The binder covers a mostly helical patch on a Pseudomonas thioesterase, bordered by a strand and loop near the target's N-terminus. Aromatic and small nonpolar side chains lie among lysines and acidic residues.

Target sequence: MSNLLEFRFFVEPSWMDNYGHMTATRYVTVFDDCSIKLLKFYGLGKDYQQKSNCGFFTVDLRTQFLRELKEGEPLVVTARIVEVGHKKVITYYEMIRQSDNTLAATHAQITVHVDLQTRRSIPMPETARVTLEEALQEHSESPLPGDIFSSMLSEKS

Starting minibinder, 85 residues: MDEEEFIKAVIKKLIEFFKERGLNISEEELEEIWREVLEKHPDLPFADTLHVFVNRAFRVVMRRNGIEDPDLADELWQAMYELLQ

Predicted structure:
């Protein structure tokens, strides 16, 4: 069993475009759903939000679409924390088609801790930060691809 | 209730929570996890150390059973917050 989280899906009929392939927005929706599941797994879901009046908001993401997916294909999405800051968390995901173990898409996401009343970012309390740092340490035992947030617009050559 | 009595109550509650759901972890395993958390985070306040402990215990049980269940995590934290009040 890997040190990473794994979430399982089947490609739903309603996710198809006119060509019979999963639409780009549905890849992103699945990845975003996994980001919510990751936070829940570490105790930062609904109860955290209600008691602290804080939440985690996505402020940036990058999705790379590598393979087309068809209705009914079984998927595994691996999820991991790659950086924990005072106010932000960077997470990384890989969508794998289980039938042939093919990497179908990758996703990186930056979320910030936000006070829901003021709508401003604020540092995480120690409980959240330490929990996420322990998860980061556990996940860091698995290799990470190179620069997962290299700018698409910074291609120099 | 002092901190040693409180951690014993938390351990008991964790065992009950998992057992009710067909999942198992022993008192000895939880005591070992608690000691490991204390060693790794010697300067954390007790309440923060408890939260780290509960989360780590949950992850051990999930990994042992080959599952990732975020909704079960929500249930666990609800049960723990009731005890921690």
């Amino acid at each position: 069993m890997s040190n990473l989280l794994e979430f399982r899906f089947f490609v739903e009929p309603s996710w198809m475009d006119n060509y019979g392939h999963m639409t780009a927005t549905r890849y992103v929706t699945v990845f975003d759903d996994c980001s919510i599941k990751l936070l829940k797994f570490y105790g930062l879901g609904k109860d955290y939000q209600q008691k602290s009046n804080c939440g985690f908001f996505t402020v940036d993401l990058r999705t790379q679409f590598l393979r087309e997916l068809k209705e009914g294909e079984p998927l595994v999405v691996t999820a991991r924390i790659v950086e924990v800051g005072h106010k932000k968390v960077i997470t990384y995901y890989e969508m794998i088609r289980q039938s042939d173990n093919t990497l179908a898409a990758t996703h990186a996401q930056i979320t910030v801790h936000v006070d829901l009343q003021t709508r401003r970012s604020i540092p995480m309390p120690e409980t959240a930060r330490v929990t996420l740092e322990e998860a980061l340490q556990e996940h860091s035992e698995s290799p990470l691809p190179g620069d997962i947030f290299s700018s698409m617009l910074s291609e120099k050559s | 209730m002092d901190e040693e009595e409180f951690i014993k109550a938390v351990i008991k509650k964790l065992i009950e929570f998992f057992k009710e759901r067909g999942l198992n972890i022993s008192e000895e395993e939880l005591e070992e996890i608690w000691r490991e958390v204390l060693e790794k985070h010697p300067d954390l306040p007790f309440a923060d150390t408890l939260h780290v402990f509960v989360n780590r215990a949950f992850r051990v049980v999930m990994r042992r059973n080959g599952i990732e269940d975020p909704d079960l995590a929500d249930e666990l934290w609800q049960a723990m917050y009731e005890l921690l009040q």

All structures and changes in binding described here come from computation, not measurement.

## Mutant 1: D74E

Binder D74, in helix 4, rests against target K40. Checked in silico, D74E looks like a wash. Glutamate keeps the charge and the same partner, so extra length alone seems to add little. The working design is unchanged.

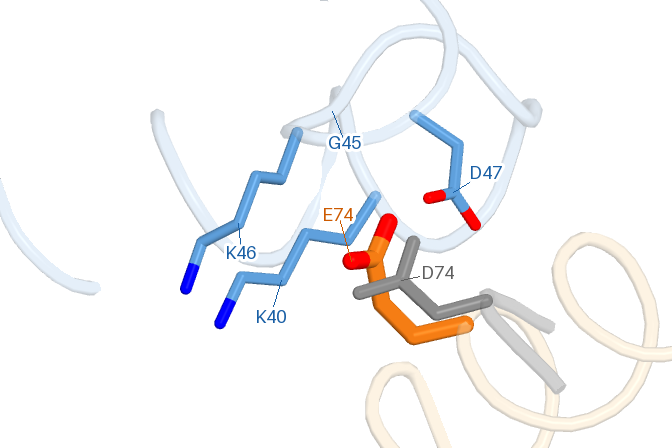
D74E beside target K40, G45, K46 and D47, with the old side chain gray, the new one orange and target residues blue. The close-ups each come from a single predicted structure, whose polar contacts are dashed; the text follows the consensus of the predictions, so the two can differ.

## Mutant 2: N55K and Y81F

Binder N55, in helix 3, touches target Y42 and T131, while Y81, in helix 4, meets target D47 and K51. Carrying N55K and Y81F, the binder is predicted to interact more weakly than the working design. No reliable pose emerges, and the added charge cannot be separated from the lost hydroxyl. Both mutations are dropped.

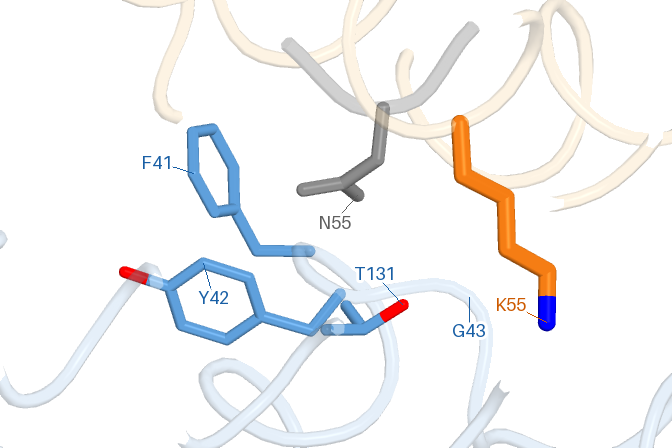
N55K with target F41, Y42, G43 and T131.

## Mutant 3: R56K

Binder R56, in helix 3, forms a salt bridge with target E134. The R56K form grips the target more tightly in the model. Lysine stays positive but only grazes that glutamate, so the contacts do not explain the gain. R56K enters the working design.

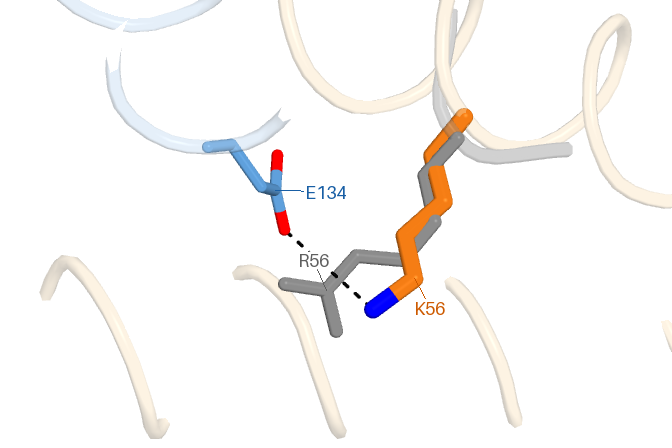
R56K beside target E134.

## Mutant 4: H51F and E68K

Binder H51, in helix 3, touches target T127, and loop residue E68 lies against target L5, F7 and F41. Judged against the working design, the H51F/E68K mutant's predicted hold is looser.

F51 still meets target T127. K68 hydrogen-bonds to the target's L4 backbone and touches its L5 and E6, leaving both aromatic rings. That shift or the charge reversal may be costly, though H51F could contribute. Neither is kept.

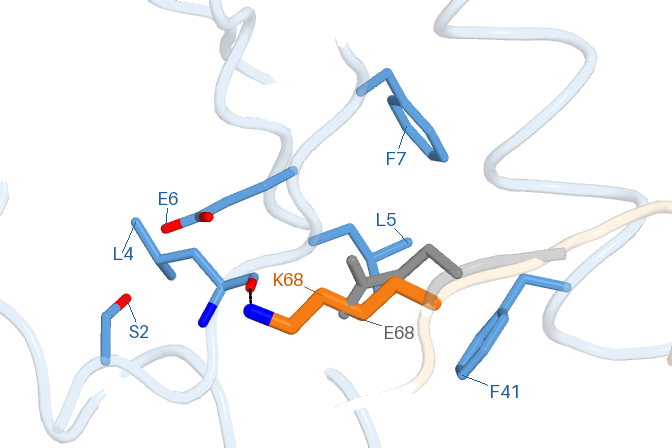
E68K among target L4, L5, E6, F7 and F41.

## Mutant 5: E68T

The same binder glutamate, against target L5, F7 and F41, now becomes threonine. In the E68T mutant, computed recognition of the target is far poorer than in the working design. The pose is too uncertain to read, but a short, neutral side chain plausibly lacks the reach or charge this loop needs. E68 stays.

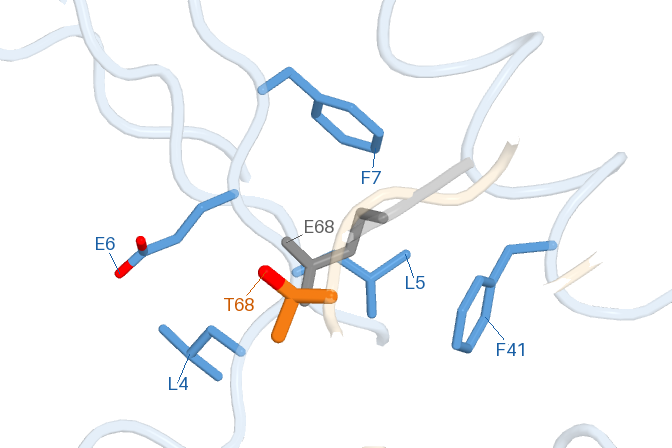
E68T with target L4, L5, E6, F7 and F41.

## Mutant 6: A73M and D74E

In binder helix 4, A73 touches target F41 and D74 touches target K40. Adding A73M and D74E should, by prediction, make binding tighter.

M73 spreads across target F41, Y42 and G43. E74 keeps target K40 and reaches target K46, hydrogen-bonding to its backbone. Elsewhere, binder N55 trades its hydrogen bond to the target's Y42 backbone for one to T131. Since D74E alone changes little, methionine's larger nonpolar surface probably matters, by itself or together with the glutamate. Both join the working design.

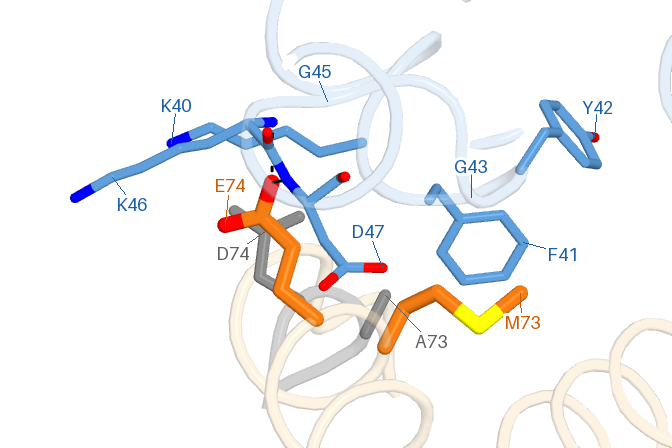
A73M and D74E against target K40, F41, Y42, G43 and K46.

## Mutant 7: E74D and Q78S

Binder E74 contacts target K40 and K46, while Q78, a turn along helix 4, just brushes target D47. Checked in silico, E74D with Q78S looks like a downgrade.

D74 forms a salt bridge with target K40 but loses target K46, backbone bond included. S78 remains marginal. Glutamate's reach may count once M73 is present, although Q78S cannot be excluded. The working design keeps E74 and Q78.

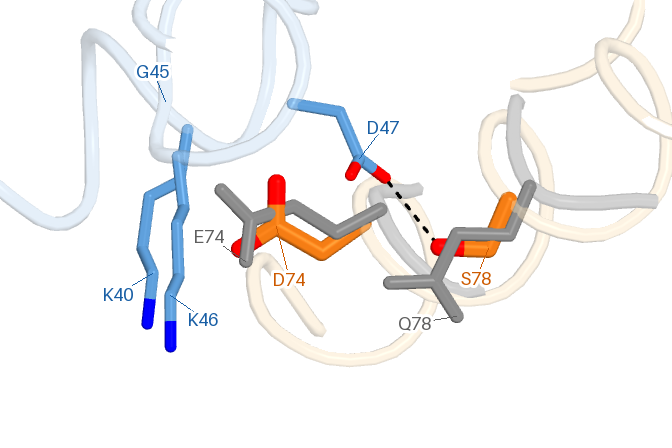
E74D and Q78S near target K40, G45, K46 and D47.

## Mutant 8: P70H

Binder P70, early in helix 4, sits against target F7, K37, K40 and F41. Carrying P70H, the binder forms a far stronger predicted interaction than the working design.

H70 hydrogen-bonds to target D33 and K40 and nestles against target I36 and K37. Its ring can donate and accept hydrogen bonds, which proline's side chain cannot, and this likely suits the charged patch. Binder K56 also gains a salt bridge with target E134, and N55 returns to the target's Y42 backbone. P70H is carried forward.

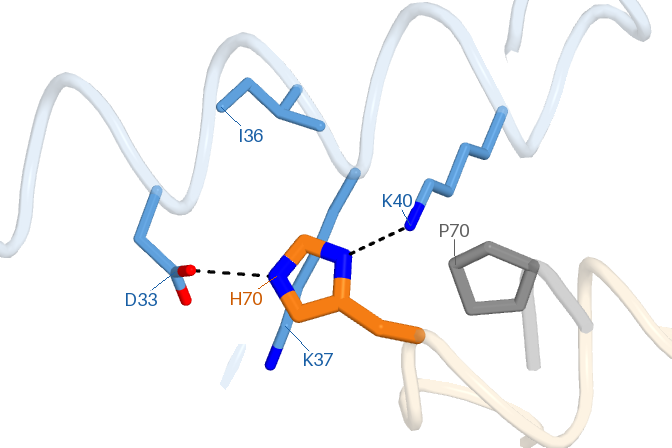
P70H with target D33, I36, K37 and K40, the old binder laid onto the new pose.

## Mutant 9: H41Y

Binder H41, in a loop, leans on target V130. The H41Y form is predicted to grip the target far less tightly. No dependable pose shows why, though the bigger ring may not fit. H41 stays.

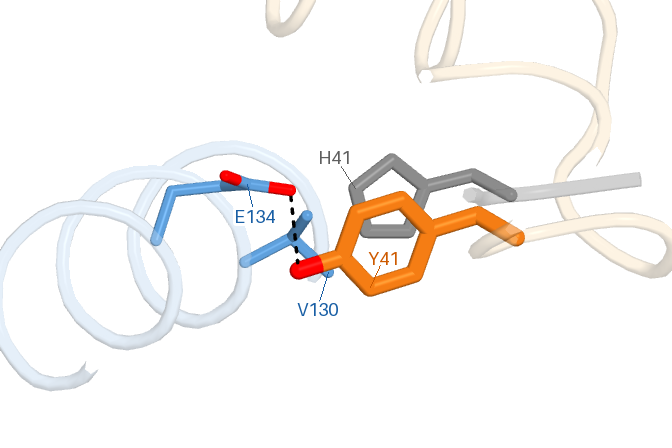
H41Y near target V130 and E134.

## Mutant 10: H41Y and Q78K

Binder H41 touches target V130, and the backbone of binder Q78 now hydrogen-bonds to target D47. Against the working design, the H41Y/Q78K mutant's modelled hold is far looser. Its placement is again uncertain. H41Y alone could account for the loss, and lysine evidently does not rescue it. Both are discarded.

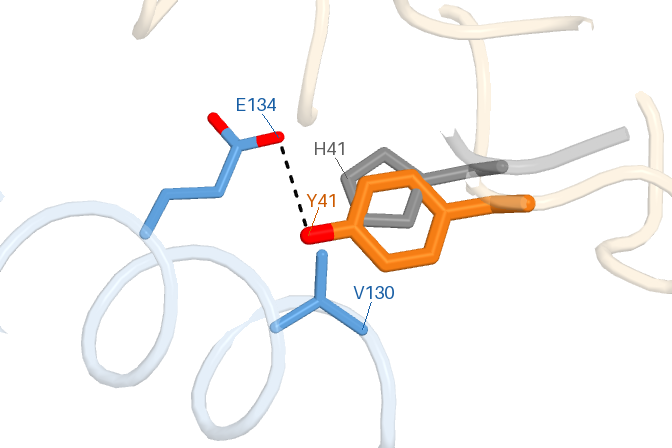
H41Y in the double mutant, with target V130 and E134.

## Mutant 11: W77M

Binder W77, in helix 4, covers target G43 and hydrogen-bonds to the target's K40 backbone. In the W77M mutant, predicted recognition falls far below that of the working design. M77 finds no lasting contact. Methionine has neither the flat ring nor the NH donor, which probably suit the exposed backbone around a glycine. W77 stays.

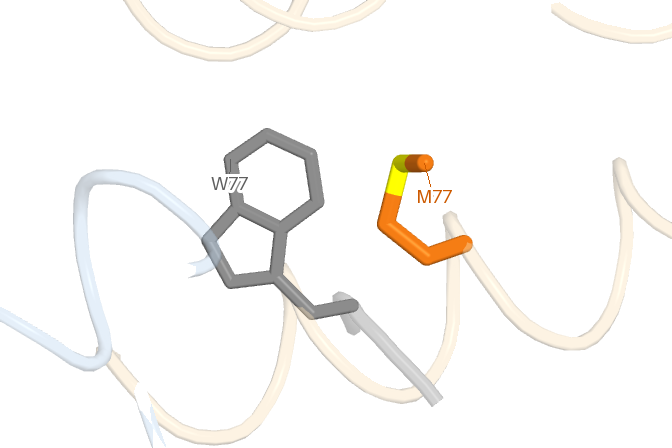
W77M, the old binder laid onto the new pose, with no target residue close enough to draw.

## Mutant 12: L44M

Binder loop residue L44 only skims target E126. Adding L44M is expected to make binding much weaker. M44 actually makes fuller contact with that glutamate, so the contacts leave the loss unexplained. Leucine is retained.

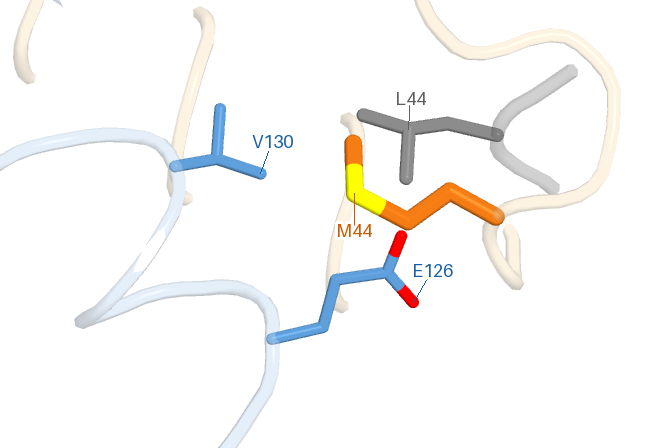
L44M beside target E126 and V130.

## Mutant 13: E68T and W77M

Binder E68 now touches target F7, binds target R8 through a salt bridge and a hydrogen bond, and offers its own backbone to target K37. W77 engages target K40 and G43. Checked in silico, E68T with W77M looks like a large downgrade.

The binder shifts: T68 hydrogen-bonds to target E6, M77 meets target F41, and binder H51 and V52 leave target T127. Each mutation has already fared badly alone, and the new contacts apparently cannot replace the old. Neither is kept.

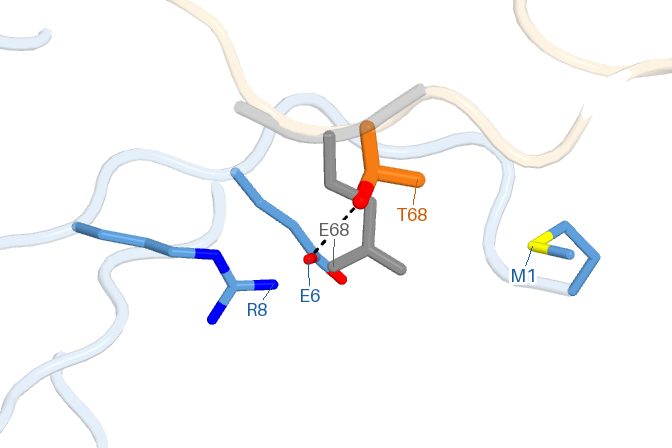
E68T with target M1, E6 and R8, the old binder laid onto the new pose.

## Mutant 14: N55P

Binder N55 hydrogen-bonds to the backbone of target Y42. With N55P, the computed interaction is weaker than the working design's. P55 has no stable partner, and binder H51 loses target T127. Proline cannot donate a hydrogen bond and may also distort helix 3. N55 stays.

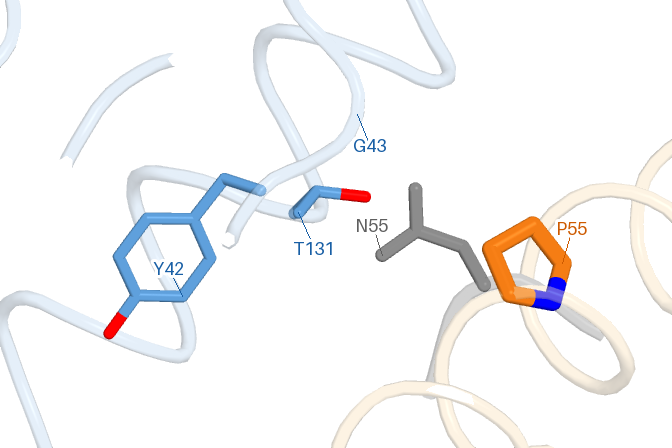
N55P near target Y42, G43 and T131.

## Mutant 15: E68T and H70P

Binder E68 engages target F7, R8 and K37, while H70 bonds to target D33 and K40. The E68T/H70P form grips far less tightly in the model. There is no trustworthy pose, but the loss agrees with the earlier single mutations, which favor glutamate at 68 and histidine at 70. Both residues stay.

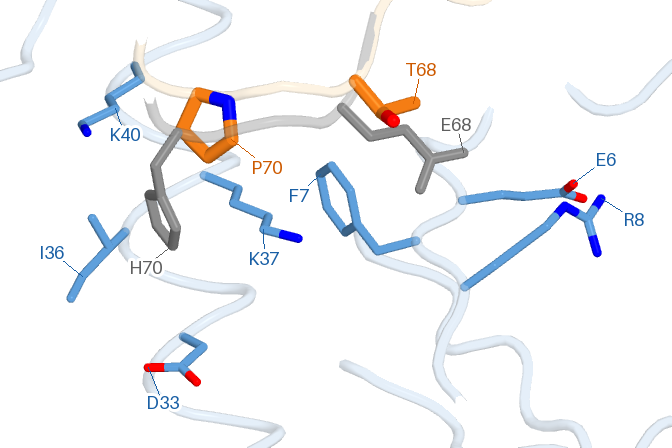
E68T and H70P with target F7, R8, D33, I36, K37 and K40.

## Mutant 16: R63S and H70K

Binder R63, in helix 3, hydrogen-bonds to the backbone of target S2, N3 and L4 and touches target F41. H70 bridges target D33 and K40. Judged against the working design, the R63S/H70K mutant's predicted hold is much looser.

Neither new residue keeps a consistent contact. Serine is probably too short, and lysine's side chain cannot accept a hydrogen bond, but their shares of the loss are unknown. Both are dropped.

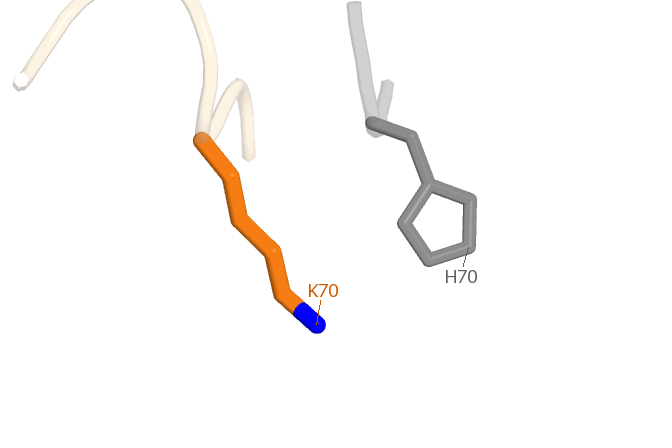
H70K, the old binder laid onto the new pose, with no target residue close enough to draw.

## Final design

The best design overall is mutant 8, which carries R56K, P70H, A73M and D74E. It is predicted to bind far better than the start, with a confidently modelled interface.

Final sequence: MDEEEFIKAVIKKLIEFFKERGLNISEEELEEIWREVLEKHPDLPFADTLHVFVNKAFRVVMRRNGIEDHDLMEELWQAMYELLQ

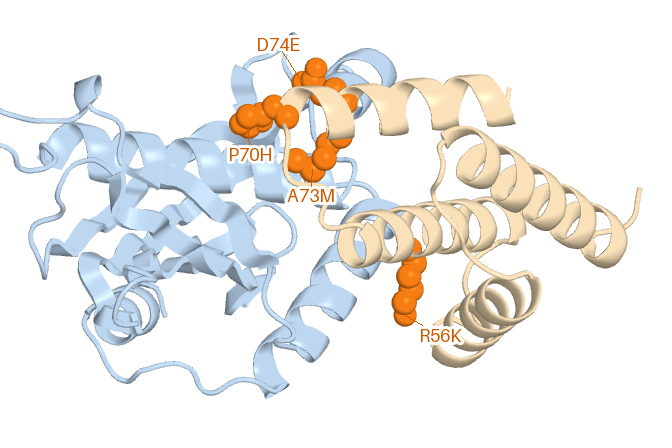
The final complex, target pale blue and binder pale orange, with side chains that differ from the start as orange spheres.

The predictions favor a binder whose helix 4 closely follows target residues D33 to K46. That means histidine at binder position 70 for hydrogen bonds to target D33 and K40, methionine at 73 over target F41, preferably paired with glutamate at 74, and tryptophan at 77 against target G43.

Elsewhere on the binder, they favor glutamate at 68 near target F7 and R8, and lysine over arginine at 56 opposite target E134. Binder N55 and R63 donate hydrogen bonds to the target backbone and appear worth keeping, though R63 is never changed alone. The predictions argue against threonine at 68, methionine at 77 and proline at 55, and against H41Y or L44M in the loop facing target E126 and V130.